The target was a DOMON-like domain-containing protein from unclassified Gammaproteobacteria.

Target sequence: MSLPAATTLLCSYSLHGEVGRVLLSGPGDGHRADGLWRHTCFEAFIAAPGVPGYFEFNFSPTLAWAAYQFTDYRDGMAPASLTRAPGLQVRRSSEQLELTATVHLGGLTGLSEAPALRLALAAAIEDDRGRLSYWALEHPPGRPDFHHPESFTMELRRT

Starting nanobody (VHH), numbered sequentially along the chain: QVQLQESGGGLVQAGGSLRLSCTTSGLTSYRSSVSWFRQAPGEEREFVGAIDVYFGTADYADSVKGRFTISRDNAKNTFYLQMNSLKTEDTAVYYCAAVDFGFGRFADEYDYWGQGTQVTVSS

All structures and outcomes described here were computational predictions, and none was tested experimentally.

## Trial 1: position 100

The first replacement was D to T at position 100, in the binder's CDR3, where the aspartate formed a salt bridge with target R74. It was of interest because it left predicted binding about the same, and the starting design remained the parent. T100 made a backbone hydrogen bond to R74, and binder Y30 and Y54 gained hydrogen bonds to target R74 and M77, respectively. These may have offset the lost salt bridge.

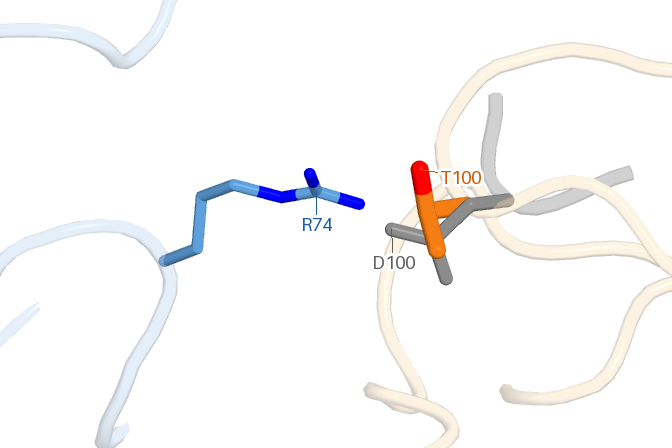
D to T at position 100 beside target R74, with the old side chain in gray, the new one in orange and target residues in blue. Each close-up shows one of several predicted models, with close polar atoms joined by dashes; the description keeps to bonds found in a majority of the models.

## Trial 2: position 54

Y to N at position 54, in CDR2, replaced a tyrosine that rested against target M77. The variant's predicted affinity increased, and it became the parent. N54 only grazed M77, but binder T57 gained a hydrogen bond and D59 a salt bridge, both with target R38, and binder Y30 met target R74. Contacts with target R143, F146 and H147 were lost. The smaller side chain may have let CDR2 settle closer to R38.

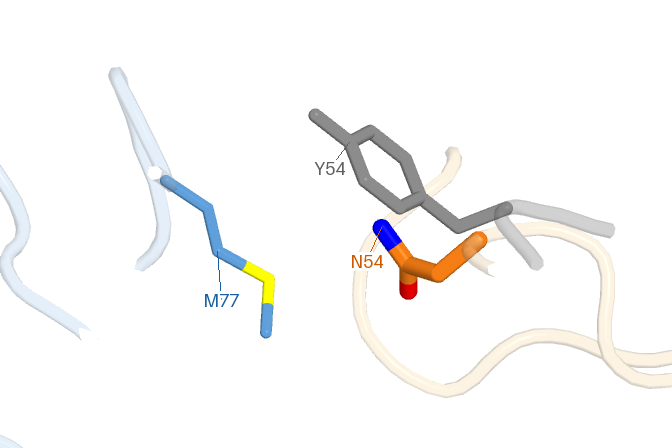
Y to N at position 54, with target M77.

## Trial 3: position 101

F to T at position 101, in CDR3, removed a ring that lay against target R74 and Y134. With this replacement, predicted binding weakened sharply, and the parent was kept. The variant could not be placed reliably on the target, so its contacts were unknown. A broad aromatic face can lie against both arginine and tyrosine, and threonine was probably too small to substitute.

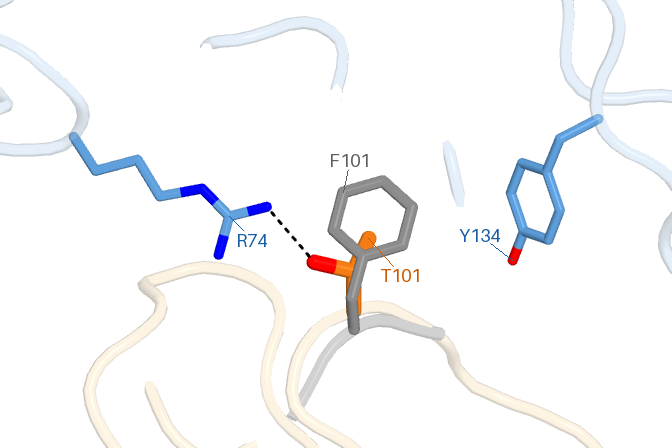
F to T at position 101, with target R74 and Y134.

## Trial 4: position 103

F to D at position 103, in CDR3, changed a residue whose ring contacted target R38 and whose backbone hydrogen-bonded to target Y134. The binder's predicted affinity fell steeply, and the replacement was dropped. D103 still touched R38 and formed a salt bridge with it, but the bond to Y134 disappeared. Binder T57 also lost its hydrogen bond to R38, and binder F101 left target R74. A complementary charge apparently could not replace a large ring here.

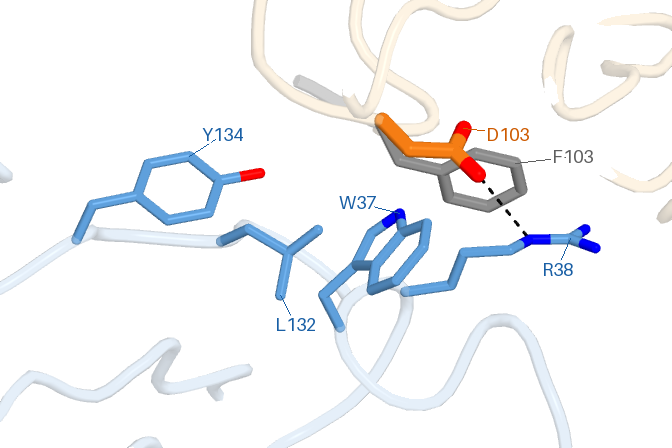
F to D at position 103, with target W37, R38, L132 and Y134.

## Trial 5: position 102

G to I at position 102 added a side chain where CDR3 only brushed target Y134. The replacement was notable for impairing predicted binding, and it was not retained. I102 settled against Y134 while binder F101 lost its contact there, suggesting that the isoleucine displaced its neighbour. New polar contacts from binder R105 to target R38, E126 and G130 did not compensate. The loop may also have needed the backbone freedom of glycine.

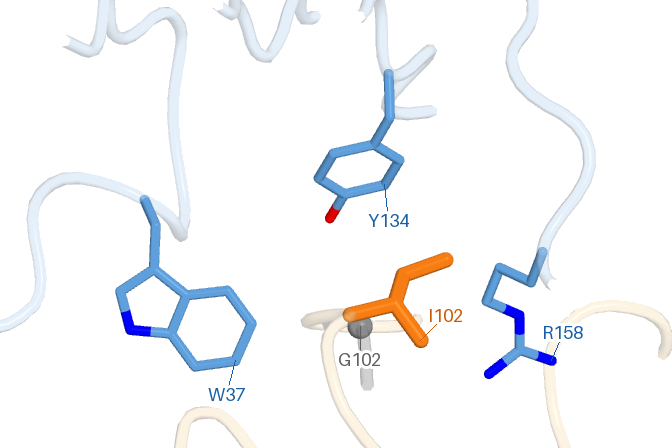
G to I at position 102, with target W37, Y134 and R158.

## Trial 6: position 57

T to Q at position 57, in CDR2, lengthened a residue that hydrogen-bonded to target R38. Modelled affinity increased relative to the parent, and the replacement was carried forward alongside N54. Q57 kept a hydrogen bond to R38, lay against that residue and also bonded to the backbone of target D34. Binder F55 gained contact with target G35. The longer polar side chain probably helped by bridging the target's D34 loop and the helix bearing R38.

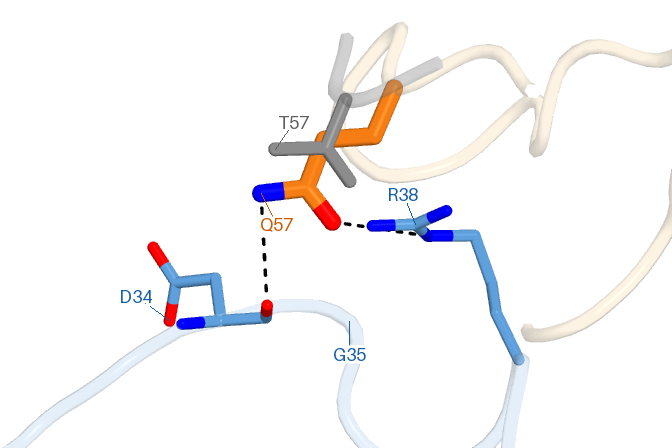
T to Q at position 57, with target D34, G35 and R38.

## Trial 7: position 31

R to I at position 31, in CDR1, replaced an arginine that lay against target W37 and formed salt bridges with target E43 and E56. Predicted binding became much weaker, and the parent stood. No dependable binding orientation emerged. Isoleucine could offer a nonpolar surface to the tryptophan but no charge to the glutamates, which probably needed a positive partner.

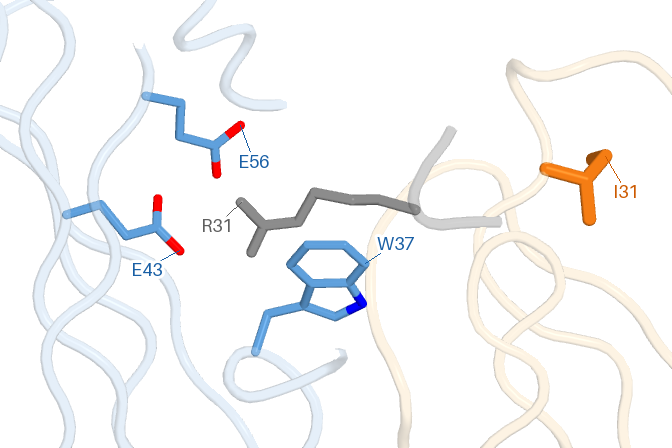
F-free side chains aside, R to I at position 31 is laid onto the parent's pose, with target W37, E43 and E56.

## Trial 8: position 106

F to K at position 106, in CDR3, exchanged a ring that lay along target R129, G130 and R131. Computed affinity fell far below the parent's, and the variant was set aside. Its placement on the target was too uncertain to assign contacts. Repulsion between the lysine and the target arginines was a plausible cause.

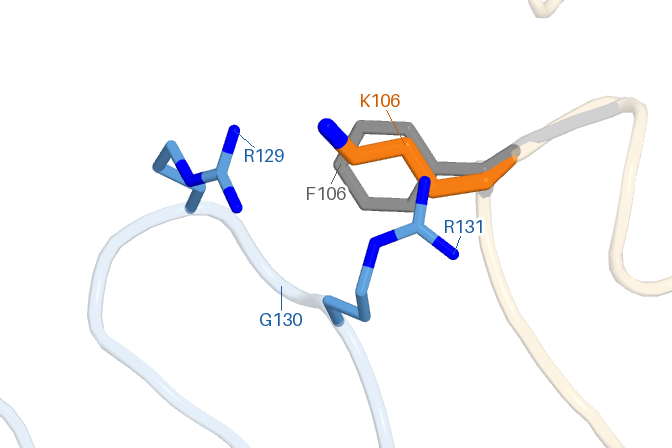
F to K at position 106, laid onto the parent's pose, with target R129, G130 and R131.

## Trial 9: position 55

F to R at position 55, in CDR2, replaced a ring nestled among target D34, G35, W37, Y68 and M77. The replacement merited attention because it severely impaired predicted binding, and it was discarded. The binder shifted on the target, with R55 contacting W37, F70 and M77 and forming salt bridges with E43 and E56, the partners of binder R31 in the parent. Binder Y30 lost its hydrogen bond to E56 and moved from target F70 and R74 to target F45 and Y54. The new charge seemed to draw the binder into a less favorable arrangement, at the cost of a well-fitted ring.

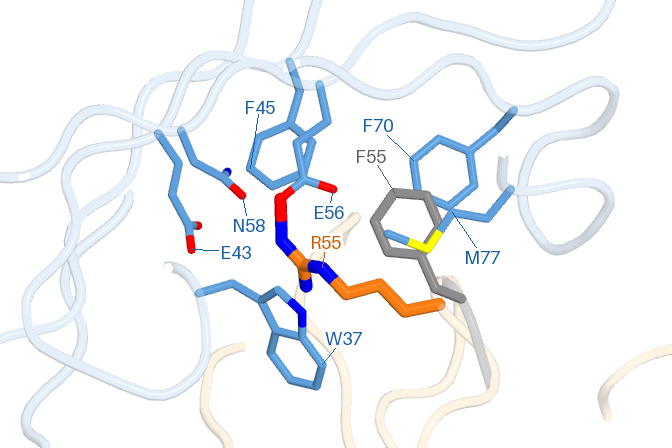
F to R at position 55, with the old binder laid onto the new pose and target W37, E43, E56, F70 and M77 among the residues drawn.

## Trial 10: position 101

F to S at position 101 removed the ring that, in the current parent, contacted target R74, Y134 and F146. Predicted affinity decreased, and the parent was unchanged. S101 made no persistent contact with the target. Binder Y30 also lost target R74, while binder D52 and F103 gained contact with target W37 and binder N54 lost it. As with threonine, a small polar side chain probably left the ring's space unfilled.

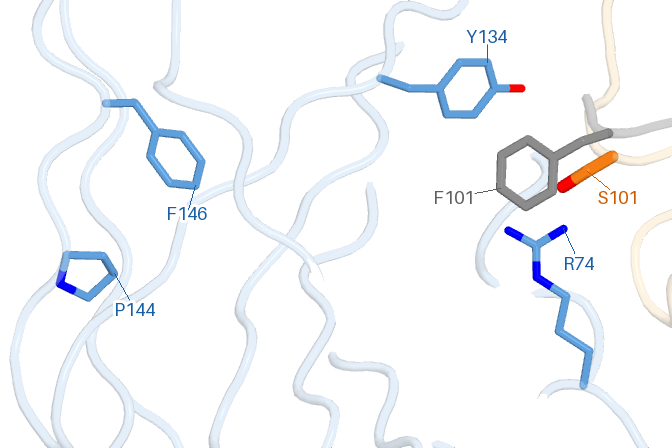
F to S at position 101, with target R74, Y134, P144 and F146.

## Trial 11: position 30

Y to H at position 30, in CDR1, changed a tyrosine that hydrogen-bonded to target E56 and H147 and lay against target F70, R74, M77 and H147. Modelled binding weakened greatly, and the tyrosine was kept. H30 preserved the bond to E56 and the contacts with F70 and M77 but reached neither R74 nor H147. Binder N54 and F55 also lost contact with target W37. The shorter ring appeared unable to span the site.

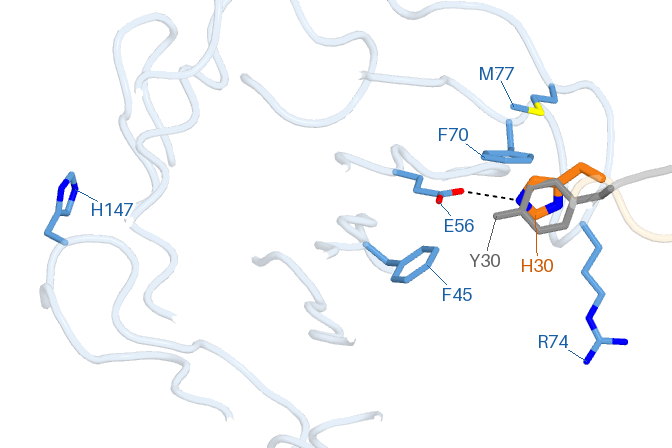
Y to H at position 30, with target E56, F70, R74, M77 and H147.

## Trial 12: position 99

V to I at position 99, in CDR3, enlarged a residue with no lasting target contact. Predicted affinity stayed about where it was, and the parent was retained. I99 likewise did not engage the target, which probably explained why the added methylene group mattered little.

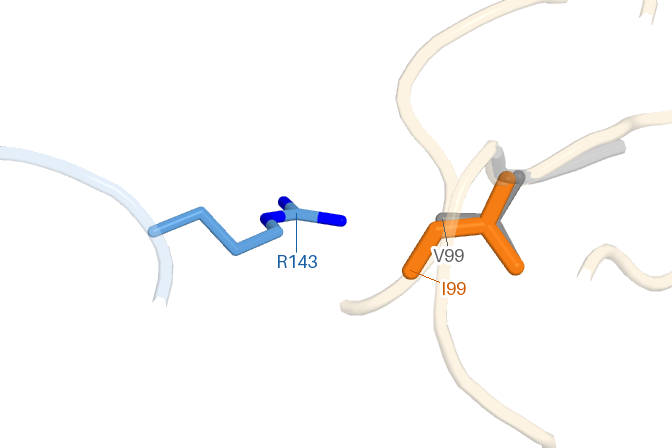
V to I at position 99, with target R143.

## Trial 13: position 30

Y to D at position 30 again removed the tyrosine that spanned target E56, F70, R74, M77 and H147. This replacement was informative in that it strongly impaired predicted binding, and it was not adopted. D30 formed a salt bridge with R74 and touched M77, but lost F70 and H147 and brought a negative charge close to E56. As with histidine, loss of the tyrosine's reach was the likely problem, here perhaps compounded by repulsion.

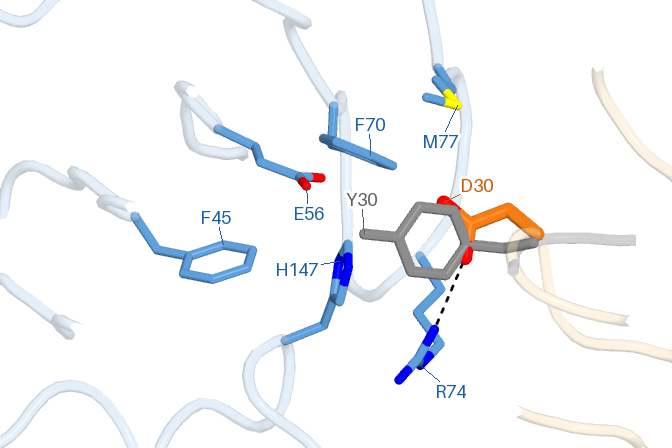
Y to D at position 30, with target E56, F70, R74, M77 and H147.

## Trial 14: position 106

F to V at position 106 shortened the side chain lying along target R129, G130 and R131. The variant's computed affinity roughly matched that of the parent, which was kept. V106 touched only R131, while binder R105 gained contact and a backbone hydrogen bond with G130, and binder D59 bonded to target H39. The ring thus seemed dispensable, suggesting that the earlier lysine had cost more through its charge than through the loss of aromaticity.

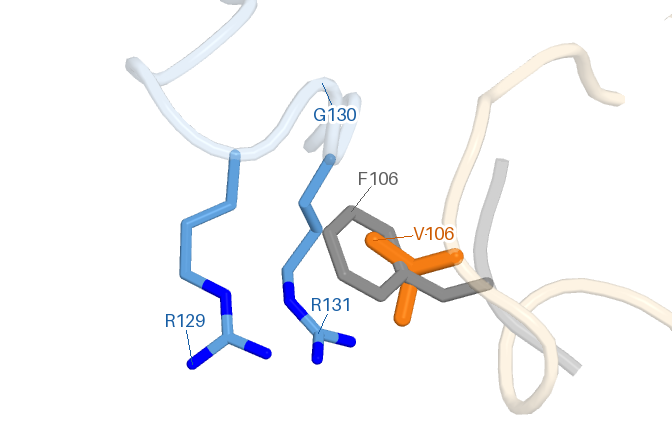
F to V at position 106, with target R129, G130 and R131.

## Trial 15: position 101

F to R at position 101 put a long, charged side chain in place of the ring contacting target R74, Y134 and F146. Predicted binding weakened, and the phenylalanine stayed. R101 still lay against R74, but this brought like charges together, and the contacts with Y134 and F146 were gone. Taken with threonine and serine, the result suggested a need for a large, uncharged ring.

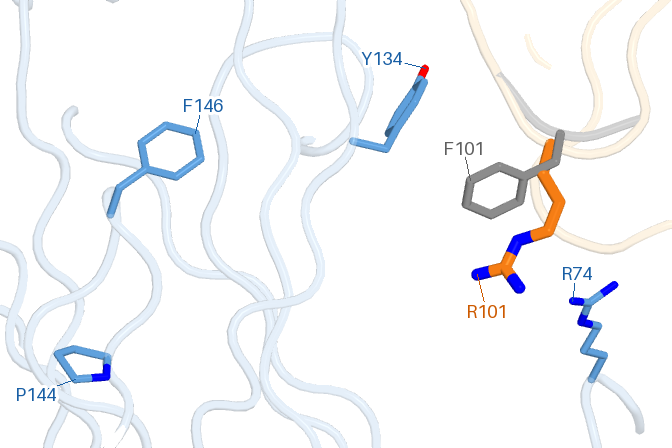
F to R at position 101, with target R74, Y134, P144 and F146.

## Trial 16: position 103

F to W at position 103 enlarged the residue that lay against target R38 and bonded through its backbone to target Y134. Predicted affinity rose, and the variant became the parent. W103 preserved both interactions and also reached target L132, although binder D59 lost its salt bridge with R38. The broader indole probably covered more nonpolar surface while keeping the backbone in place, which aspartate had not done.

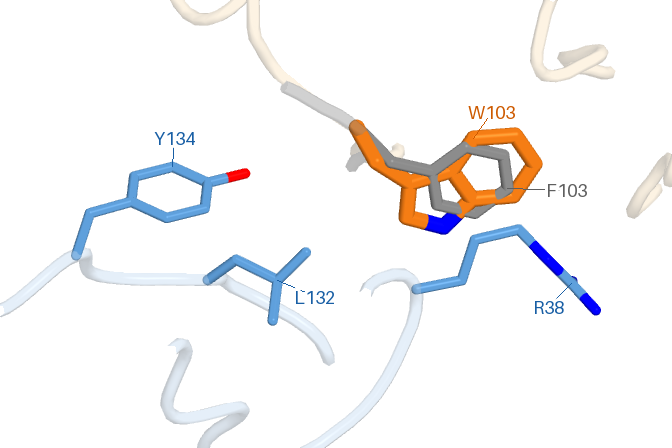
F to W at position 103, with target R38, L132 and Y134.

## Trial 17: position 55

F to W at position 55 enlarged the ring seated among target D34, G35, W37, Y68 and M77. The replacement was of note because it greatly impaired predicted binding, and the parent was kept. W55 retained only D34 and Y68. Binder N54 lost contact with target W37, which binder D52 and W103 touched instead. Together with the arginine variant, this suggested a site closely matched to phenylalanine in size and shape.

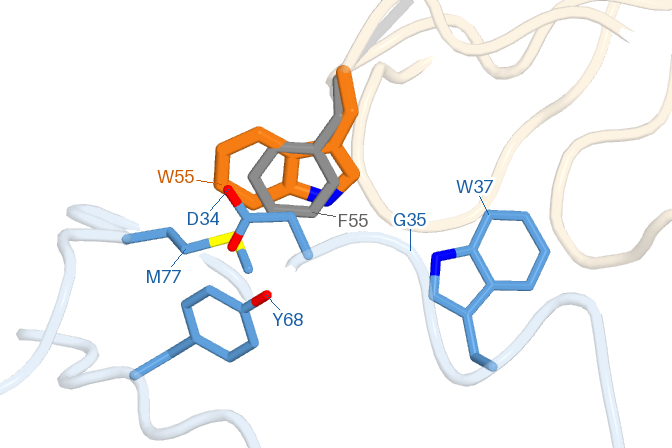
F to W at position 55, with target D34, G35, W37, Y68 and M77.

## Final design

The best design carried Y to N at position 54, T to Q at position 57 and F to W at position 103. It was predicted to bind far better than the starting nanobody, and its interface was modelled with confidence.

Final sequence: QVQLQESGGGLVQAGGSLRLSCTTSGLTSYRSSVSWFRQAPGEEREFVGAIDVNFGQADYADSVKGRFTISRDNAKNTFYLQMNSLKTEDTAVYYCAAVDFGWGRFADEYDYWGQGTQVTVSS

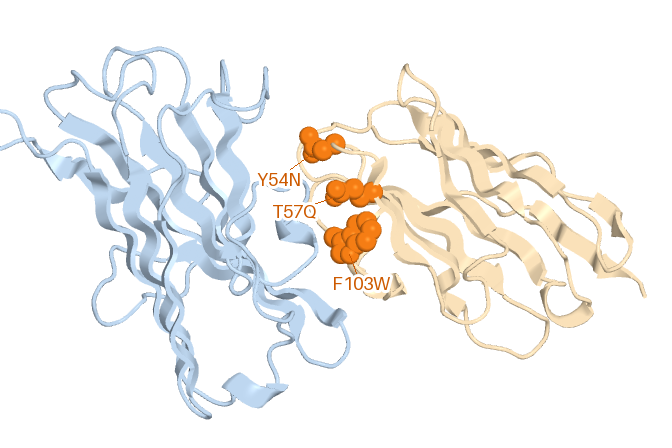
The whole final complex, with the target in pale blue, the binder in pale orange and the side chains that differ from the start as orange spheres.

## What the predictions favored

The predictions favored an interface carried by aromatic side chains and a well-placed arginine. In CDR1, binder Y30 supplied a long ring with a hydroxyl, covering target F70, R74 and M77 and bonding to target E56, while binder R31 supplied a positive charge for target E43 and E56. In CDR2, binder F55 fitted among target D34, G35, W37, Y68 and M77. It was flanked by a small polar residue at position 54 and a longer one at position 57 that linked target D34 and R38.

In CDR3, the predictions favored phenylalanine at position 101 against target R74 and Y134, glycine at position 102, and tryptophan at position 103 against target R38 and L132. Position 106 accepted either nonpolar residue examined, and positions 99 and 100 tolerated modest changes. Binder D108 kept a salt bridge with target R131, but its contribution was not tested.

The predictions disfavored shrinking the rings at binder positions 30, 101 and 103, enlarging the one at 55, adding bulk at 102, removing the charge at 31, and placing positive charges beside the target's arginines. Trading a well-seated ring for a new salt bridge lowered predicted binding at positions 30, 55 and 103 alike.